A tryptophan, with its broad indole ring, sits on a helix of the target, a response regulator receiver protein from Nostocales. An 86-residue helical minibinder is modelled against this surface and altered in successive trials, each compared with the best design so far, called the reference. All structures and changes in binding are computed predictions, not laboratory measurements.

Target sequence: MHNHTKQIFICDDSVENTLWLKSALLIHGFKSKIFLSGVALLDFLDNKPDLPDLLIVDLKMPVISGLEIIQKIKQSHKLKSIPIILITGIDKFDIENINHVEINGFIRKAIDLDTLIASVTALLPKD

Starting binder sequence: METEEEIHKKLAEKLLKEVIEDFKKNGGKDIKAYLKKNGQKLGVIALVAKDDPELKKAFKKLLKKIAKSGNVGGVYDQVKKILNEN

Backbone model:
Amino acid sequence: MHNHTKQIFICDDSVENTLWLKSALLIHGFKSKIFLSGVALLDFLDNKPDLPDLLIVDLKMPVISGLEIIQKIKQSHKLKSIPIILITGIDKFDIENINHVEINGFIRKAIDLDTLIASVTALLPKD
Amino acid sequence: METEEEIHKKLAEKLLKEVIEDFKKNGGKDIKAYLKKNGQKLGVIALVAKDDPELKKAFKKLLKKIAKSGNVGGVYDQVKKILNEN
């Protein structure tokens, strides 16, 4: 039972940003699954039994924002225990709104990958 | 409209040019610093190159030069693992 591979979900509509994130995670030994929209992520979570050990969500996306995704996840008894890291470009308004949601990490820039890896390592379930 | 594959390839080719130029300037002098600075770029290149034979060939030439420049390890080993994914 020690060989459970940690499963990280990334939700970000940027094809380039998801490639940077997936690569950074792989270099540090973490596998990940990419969702290019909030709709795709929520549909997968509703229909599949395989839940992630950690969710990384971009704040600004078309149709469904990262904050809306977090809200839906925290309203679900099934999903609310999933640790969440929120990633954002920079937005003072978003900082205030983040204080009203339950998140486990906040990364202001996607390129601060050292900080991201530290947060991922701290938040992933321990064996 | 660009496909996901086209976007990946363009980014990896840009990054490969950047890391080659940086290696020419600085890499032979301090390979540990070079790998720390460029590790994330090397990872992105590896991830795209594993499925792109032409990019893989060019990238392997750089990796050979990196390996000859001193004690590598860490990031270099993970980059090689990504490139040769089972």
């Amino acid at each position: 039972m020690h060989n459970h591979t940690k499963q990280i979900f990334i939700c970000d509509d940027s094809v380039e940003n998801t490639l940077w994130l997936k690569s950074a995670l792989l270099i540090h030994g973490f596998k990940s699954k990419i969702f290019l929209s909030g709709v795709a992520l929520l549909d997968f979570l509703d229909n599949k039994p395989d839940l992630p050990d950690l969710l990384i969500v971009d704040l600004k996306m078309p149709v469904i924002s990262g904050l809306e995704i977090i809200q839906k996840i925290k309203q679900s008894h099934k999903l609310k225990s999933i640790p969440i890291i929120l990633i954002t470009g920079i937005d003072k308004f978003d900082i205030e709104n983040i204080n009203h949601v339950e998140i486990n990490g906040f990364i202001r820039k996607a390129i601060d990958l050292d900080t991201l890896i530290a947060s991922v390592t701290a938040l992933l379930p321990k064996d | 409209m660009e496909t996901e594959e086209e976007i990946h390839k363009k980014l990896a080719e840009k990054l490969l040019k950047e890391v080659i130029e940086d290696f020419k300037k600085n890499g032979g002098k301090d390979i540990k610093a070079y790998l720390k600075k460029n590790g994330q770029k090397l990872g992105v290149i590896a991830l795209v190159a594993k499925d792109d034979p032409e990019l893989k060939k060019a990238f392997k030439k750089l990796l050979k030069k990196i390996a000859k420049s001193g004690n590598v390890g860490g990031v270099y080993d993970q980059v090689k693992k990504i490139l040769n994914e089972n």

The first trial pairs K41N, on binder helix 2, with Q78G, on helix 4, where the original residues rest against the target's Trp20 and Ile27, respectively. After these swaps, the binder is predicted to hold the target far more loosely than the starting design does. Asn41 finds no steady partner and Gly78 only grazes Ile27. Lost packing or glycine's flexibility within a helix may be responsible.

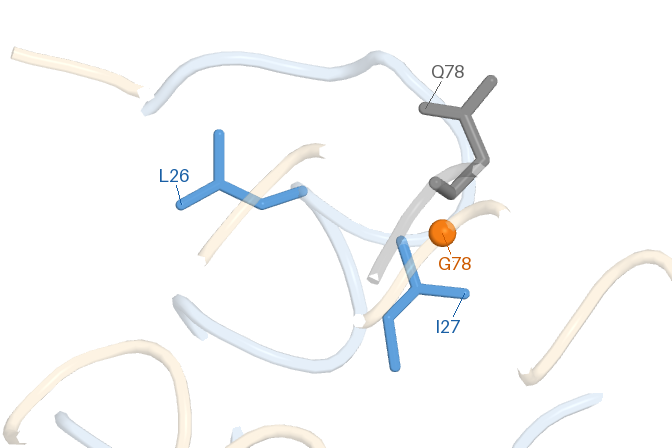
Q78G beside target Leu26 and Ile27, with the old side chain gray, the new one orange and target residues blue. Only one of the repeated predictions is pictured each time, with dashes for its possible hydrogen bonds; the description keeps to bonds found in a majority of the models.

Trial 2 makes Q40R and G43F on helix 2, where Gln40 touches target Trp20 and Leu113 and the Gly43 backbone hydrogen-bonds to target Ser23. The variant is predicted to outperform the reference and replaces it. In a shifted pose, Arg40 lies against Trp20 and hydrogen-bonds to target Asn17, while Phe43 covers Trp20 and target Ile27. The binder's Lys81 also gains a hydrogen bond to the Ile27 backbone. The new ring plausibly fills a hydrophobic gap, although neither swap is isolated here.

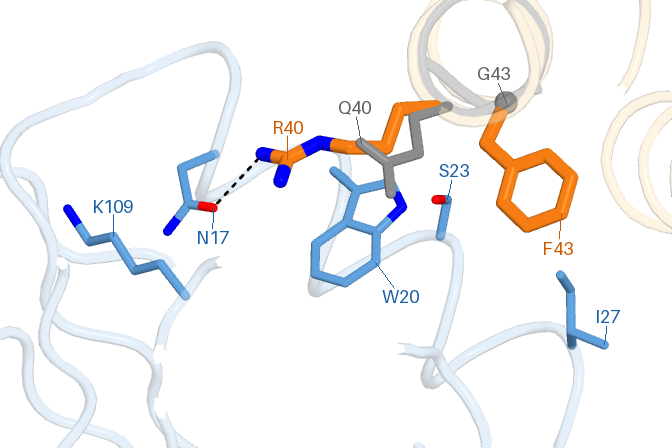
Q40R and G43F near target Asn17, Trp20, Ser23 and Ile27, with the old binder laid onto the new pose.

Trial 3 combines L15I, K41E and V48S. Leu15, on helix 1, touches target Glu16, while Lys41 and Val48 skim target Glu16 and Leu19, respectively. Once these are introduced, the design becomes a far weaker binder in prediction. It cannot be placed reliably, so repulsion between Glu41 and Glu16 is only a conjecture.

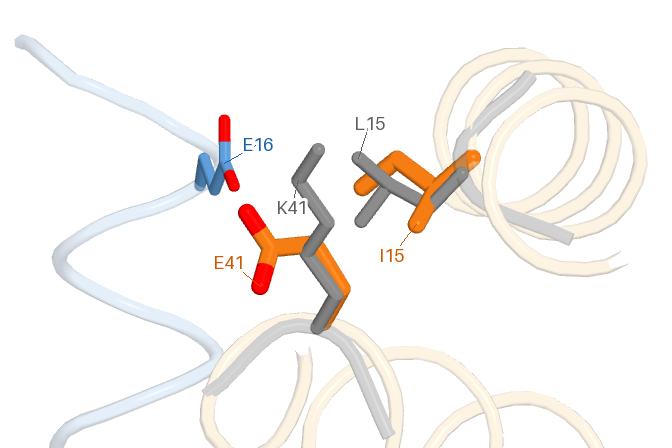
L15I and K41E beside target Glu16.

In trial 4, Q78L alone replaces the glutamine lying against target Ile27. The binder is now expected to bind more readily, and the swap is kept. Leu78 retains that contact, and the binder's Arg40 gains hydrogen bonds to the target backbone at Lys109 and Ile111. Leucine probably suits the nonpolar isoleucine better than an amide does.

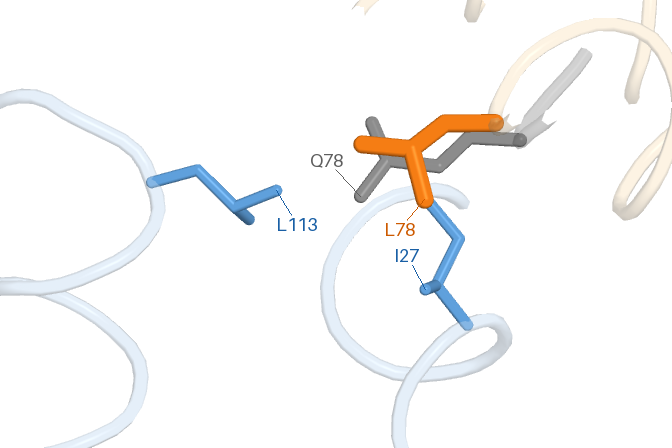
Q78L beside target Ile27 and Leu113.

Trial 5 joins K50F, at a helix 2 lysine that brushes target Leu26, with L78V, at the leucine against target Ile27. The predicted hold is far looser than that of the reference. Phe50 has no steady contact, and although Val78 still meets Ile27, the binder's Arg40 and Lys81 lose their bonds to the target backbone. The shorter, branched valine may seat the helix poorly, but either swap could be the cause.

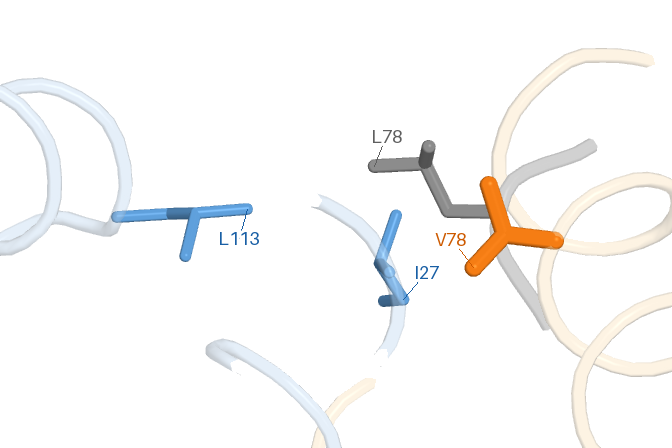
L78V beside target Ile27 and Leu113.

Trial 6 tests K24E, at a helix 1 position with no lasting target contact, and E85A, at a loop residue touching target Leu26. The modelled binder performs about like the reference, which stays. Glu24 remains unengaged and Ala85 still reaches Leu26, suggesting that this contact needs no carboxylate.

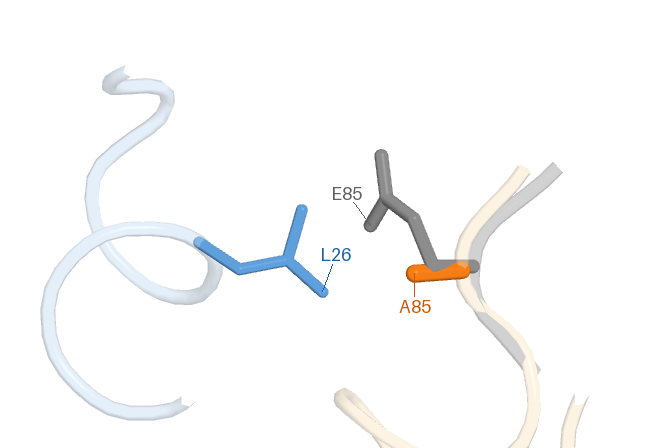
E85A beside target Leu26.

Trial 7 brings V44H, L47V and K81M. Val44 sits on target Leu19 and Trp20, Leu47 spans target Leu19, Lys22 and Ser23, and Lys81 bonds to the target's Ile27 backbone. With these in place, the design becomes a much weaker predicted binder. No dependable pose emerges. Histidine may be too bulky and polar here, valine has less reach than leucine, and methionine cannot donate lysine's hydrogen bond.

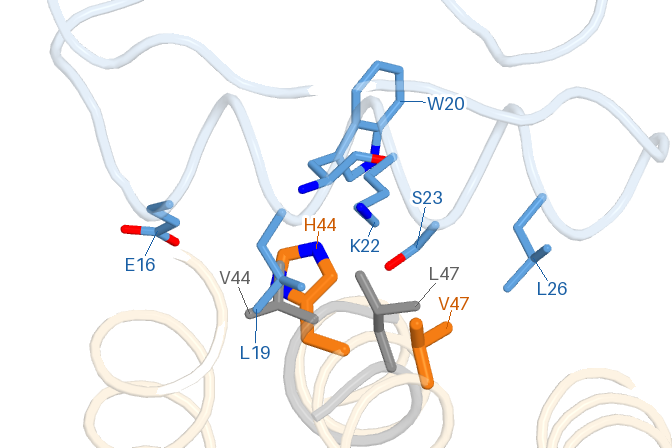
V44H and L47V near target Leu19, Trp20, Lys22 and Ser23.

In trial 8, L15F replaces the leucine on target Glu16, and V48D the valine at the fringe of target Leu19. The binder is expected to bind far less readily than the reference. Its placement is uncertain, though a charge beside leucine or crowding by the ring could each be costly.

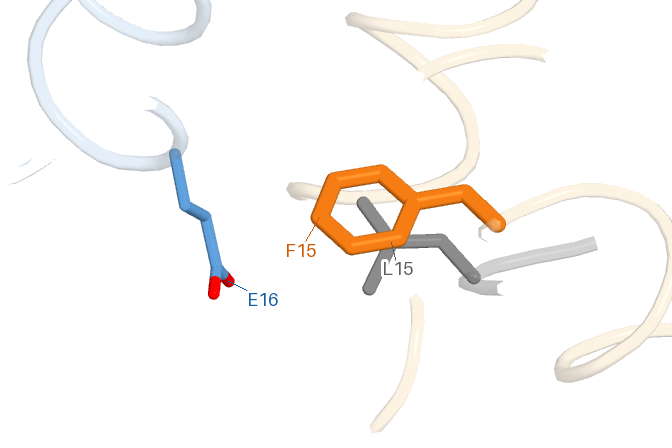
L15F beside target Glu16.

Trial 9 makes L11Y, L15R and R40L. Leu11 touches target Val15 and Glu16, Leu15 shares Glu16, and Arg40 links target Trp20 with the backbone of the nearby loop. Afterwards the computed grip is much looser than the reference's, and no convincing pose remains. Leucine cannot make arginine's side-chain hydrogen bonds, but the helix 1 swaps may matter too.

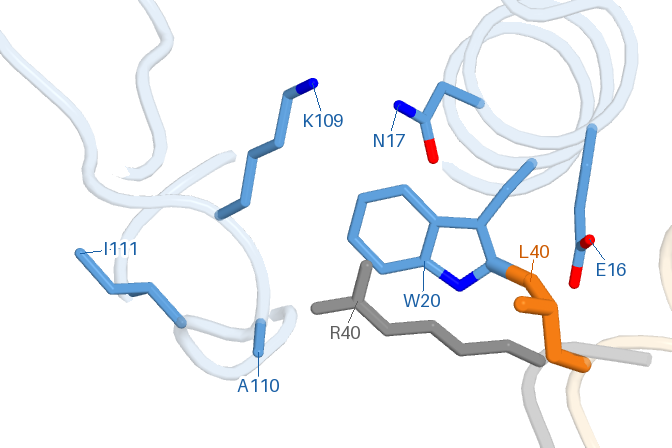
R40L near target Trp20, Lys109, Ala110 and Ile111.

Trial 10 applies only L47E, changing the leucine across target Leu19, Lys22 and Ser23. The variant is predicted to underperform the reference. Glu47 forms a salt bridge with Lys22 but leaves Leu19, and the binder's Arg40 loses its bond to target Ile111. The charge pair apparently does not repay the lost hydrophobic packing.

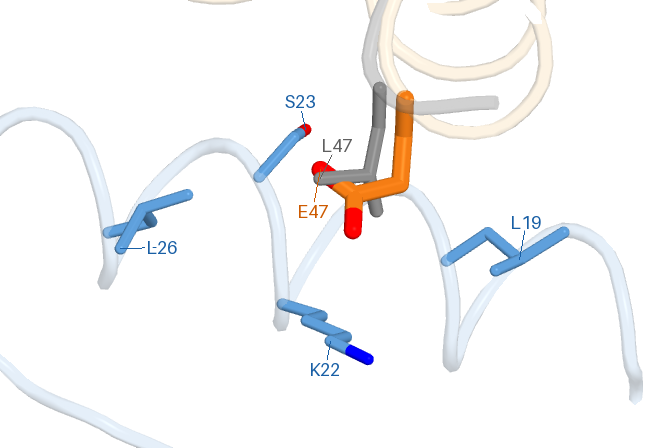
L47E near target Leu19, Lys22, Ser23 and Leu26.

In trial 11, F43T replaces the ring covering target Trp20 and Ile27. Once it is introduced, the design is computed to be a far weaker binder than the reference. Thr43 scarcely reaches target Trp20 and Ser23, and Arg40 trades its backbone bonds for a salt bridge with target Glu16. The ring thus appears both to bury nonpolar surface and to steady its neighbours.

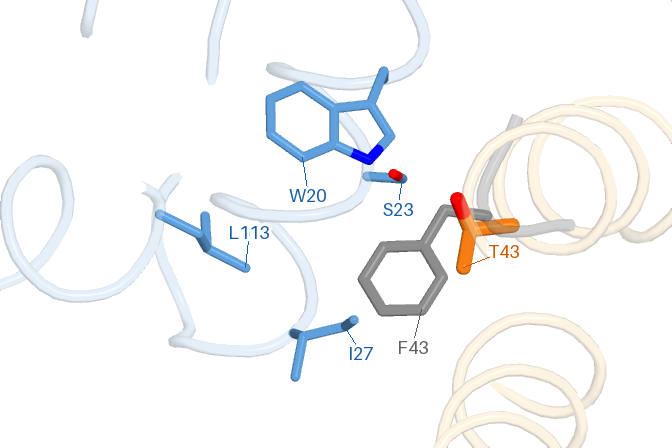
F43T near target Trp20, Ser23, Ile27 and Leu113.

Trial 12 combines R40Q, F43Y and V44E, all at binder residues that lie against target Trp20. The binder is now predicted to engage far less readily than the reference. With no trustworthy pose, the cause is unresolved, although burying a glutamate near the indole would probably be unfavorable.

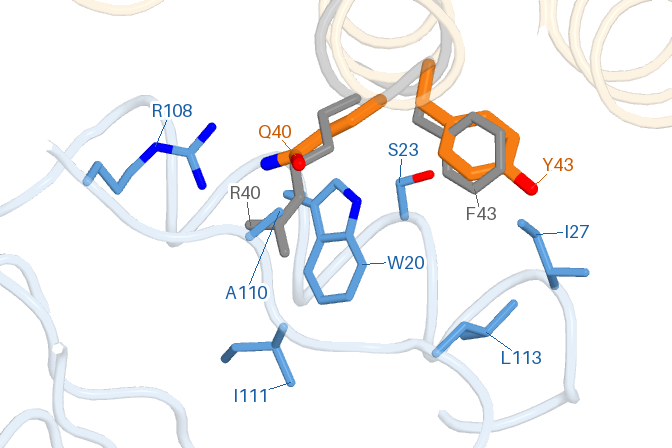
R40Q and F43Y near target Trp20, Ile27, Ile111 and Leu113.

Trial 13 makes L15A, at the contact with target Glu16, together with R40H and F43W, at the residues flanking target Trp20. After these swaps, the modelled binder holds on far more loosely than the reference. It has no settled position. Histidine may be too short and tryptophan too large, but their effects cannot be separated from the alanine's.

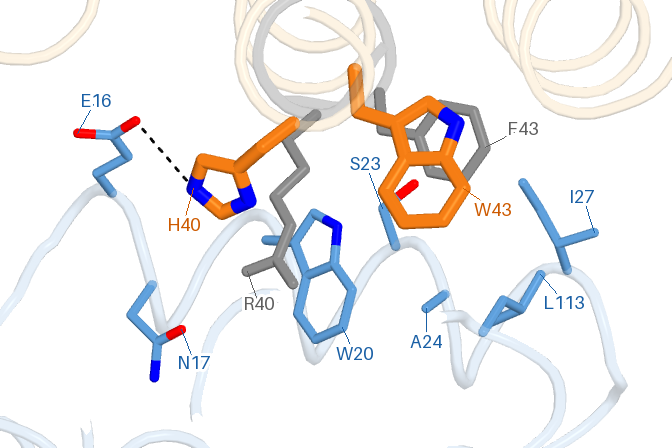
R40H and F43W near target Asn17, Trp20, Ala24 and Ile27.

Trial 14 tests K50R alone, at the lysine that grazes target Leu26. Predicted performance is much like that of the reference, so the swap is not retained. Arg50 lies more fully against Leu26, but this peripheral contact seems to add little.

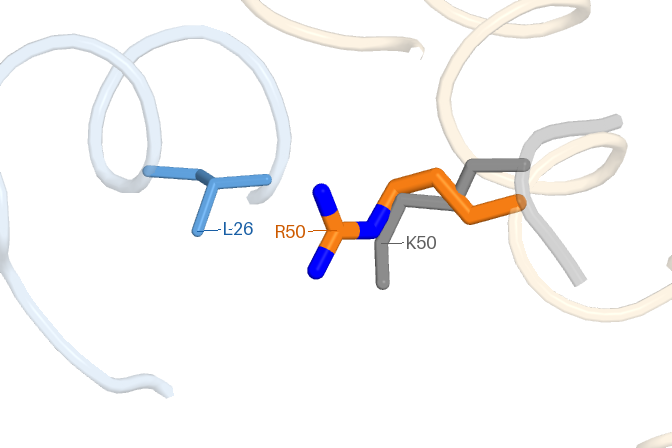
K50R beside target Leu26.

Trial 15 pairs I7W, at a helix 1 residue touching target Val15, with L78V, opposite target Ile27. The design becomes a far weaker binder in prediction and cannot be positioned with confidence. Val78 also accompanies the loss in trial 5, which casts suspicion on it without isolating it.

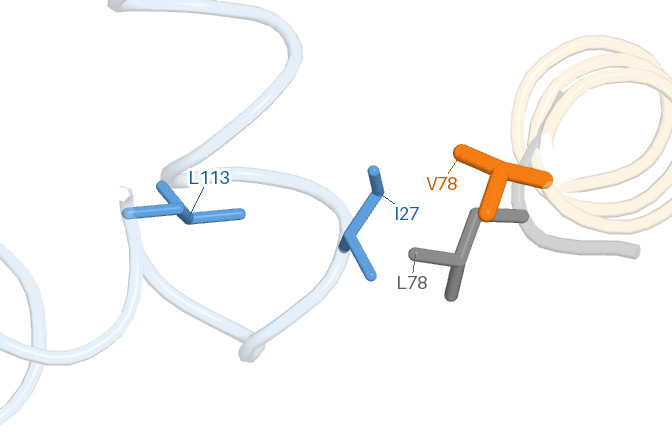
L78V shown with target Ile27 and Leu113.

Trial 16 brings L47F, K81R and E85A. Leu47 spans target Leu19, Lys22 and Ser23, Lys81 bonds to the target's Ile27 backbone, and Glu85 touches target Leu26. The binder is expected to bind more readily and becomes the reference. Phe47 keeps the leucine's partners and adds Leu26, Arg81 and Ala85 preserve the earlier contacts, and Phe43 extends to target Ala24 and Leu113. Broader hydrophobic coverage is a likely reason, though the gain belongs to the swaps as a group.

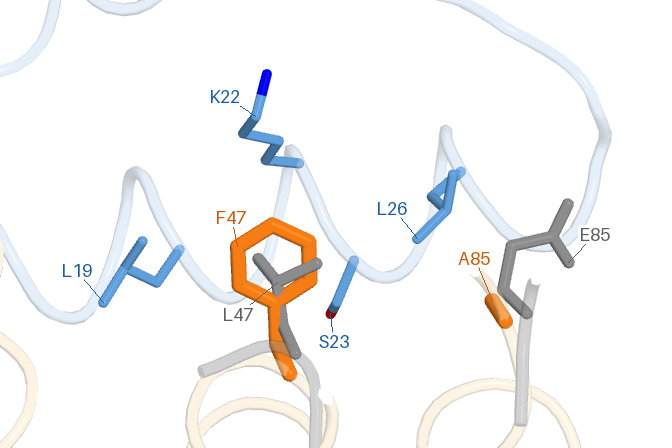
L47F and E85A near target Leu19, Lys22, Ser23 and Leu26.

In trial 17, L11Q replaces the leucine on target Val15 and Glu16, and A85L the alanine on target Leu26. The binder is predicted to hold on more loosely than the new reference. Gln11 keeps the same partners and Leu85 adds target Ile27, but Phe43 loses target Ala24 and Ile27. The larger leucine may displace the ring, or glutamine may suit Val15 less well.

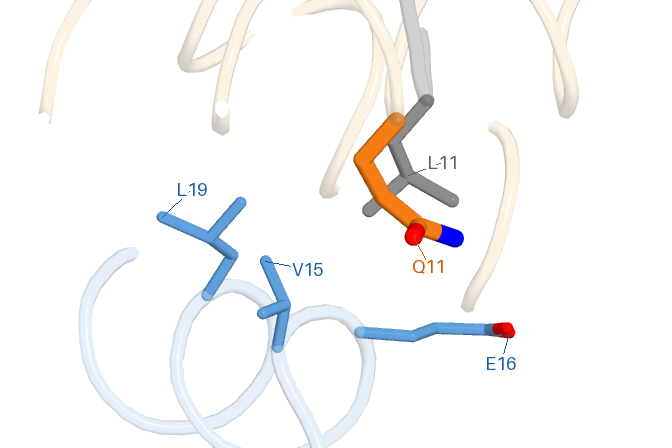
L11Q near target Val15, Glu16 and Leu19.

Trial 18 makes I82N alone, at a helix 4 isoleucine resting on target Ser23 and Ile27. The variant is predicted to underperform the reference by a wide margin. Asn82 retains only Ile27, while Arg40 and Phe43 lose target Ile111 and Leu113, respectively. A nonpolar side chain here probably helps seat the wider interface.

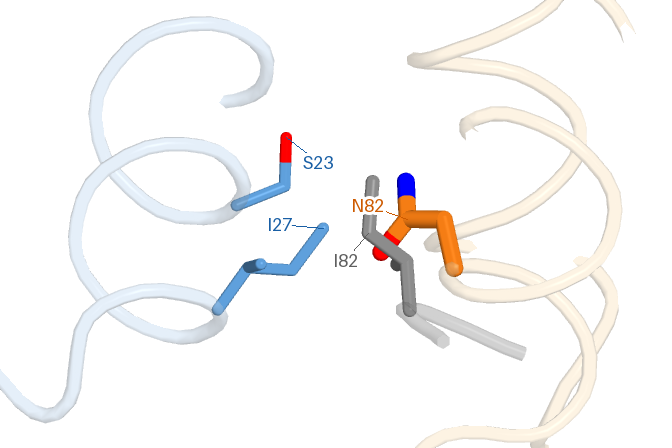
I82N beside target Ser23 and Ile27.

The best design overall comes from trial 16. It carries Q40R, G43F, L47F, Q78L, K81R and E85A, and is predicted to bind far better than the starting design.

Final binder sequence: METEEEIHKKLAEKLLKEVIEDFKKNGGKDIKAYLKKNGRKLFVIAFVAKDDPELKKAFKKLLKKIAKSGNVGGVYDLVKRILNAN

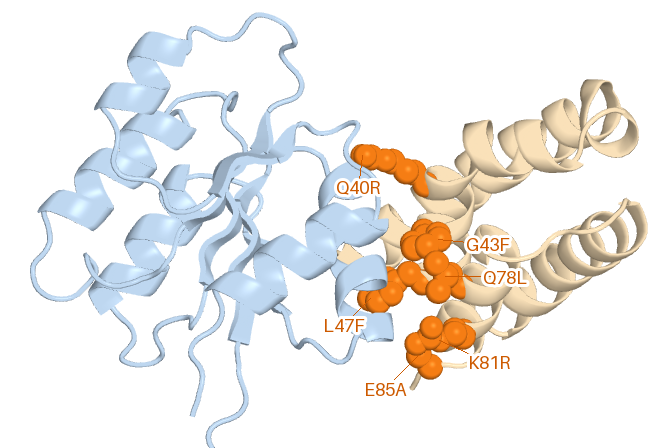
The final complex, with the target pale blue, the binder pale orange and side chains that differ from the start as orange spheres.

Against this target, the predictions favor hydrophobic cover over its Leu19, Trp20, Leu26 and Ile27. The binder supplies this through phenylalanines at 43 and 47, a compact valine at 44, leucine at 78 and isoleucine at 82, with single swaps supporting nonpolar side chains at 43, 47, 78 and 82. At the edges, the favored design has long hydrogen-bond donors, Arg40 and Arg81, reaching the target backbone, while its Leu11 and Leu15 cover the region around target Val15 and Glu16. Arginine is tolerated at binder position 50, as is alanine at 85. The predictions disfavor small polar or charged replacements in the hydrophobic core of the interface, even when they create a salt bridge.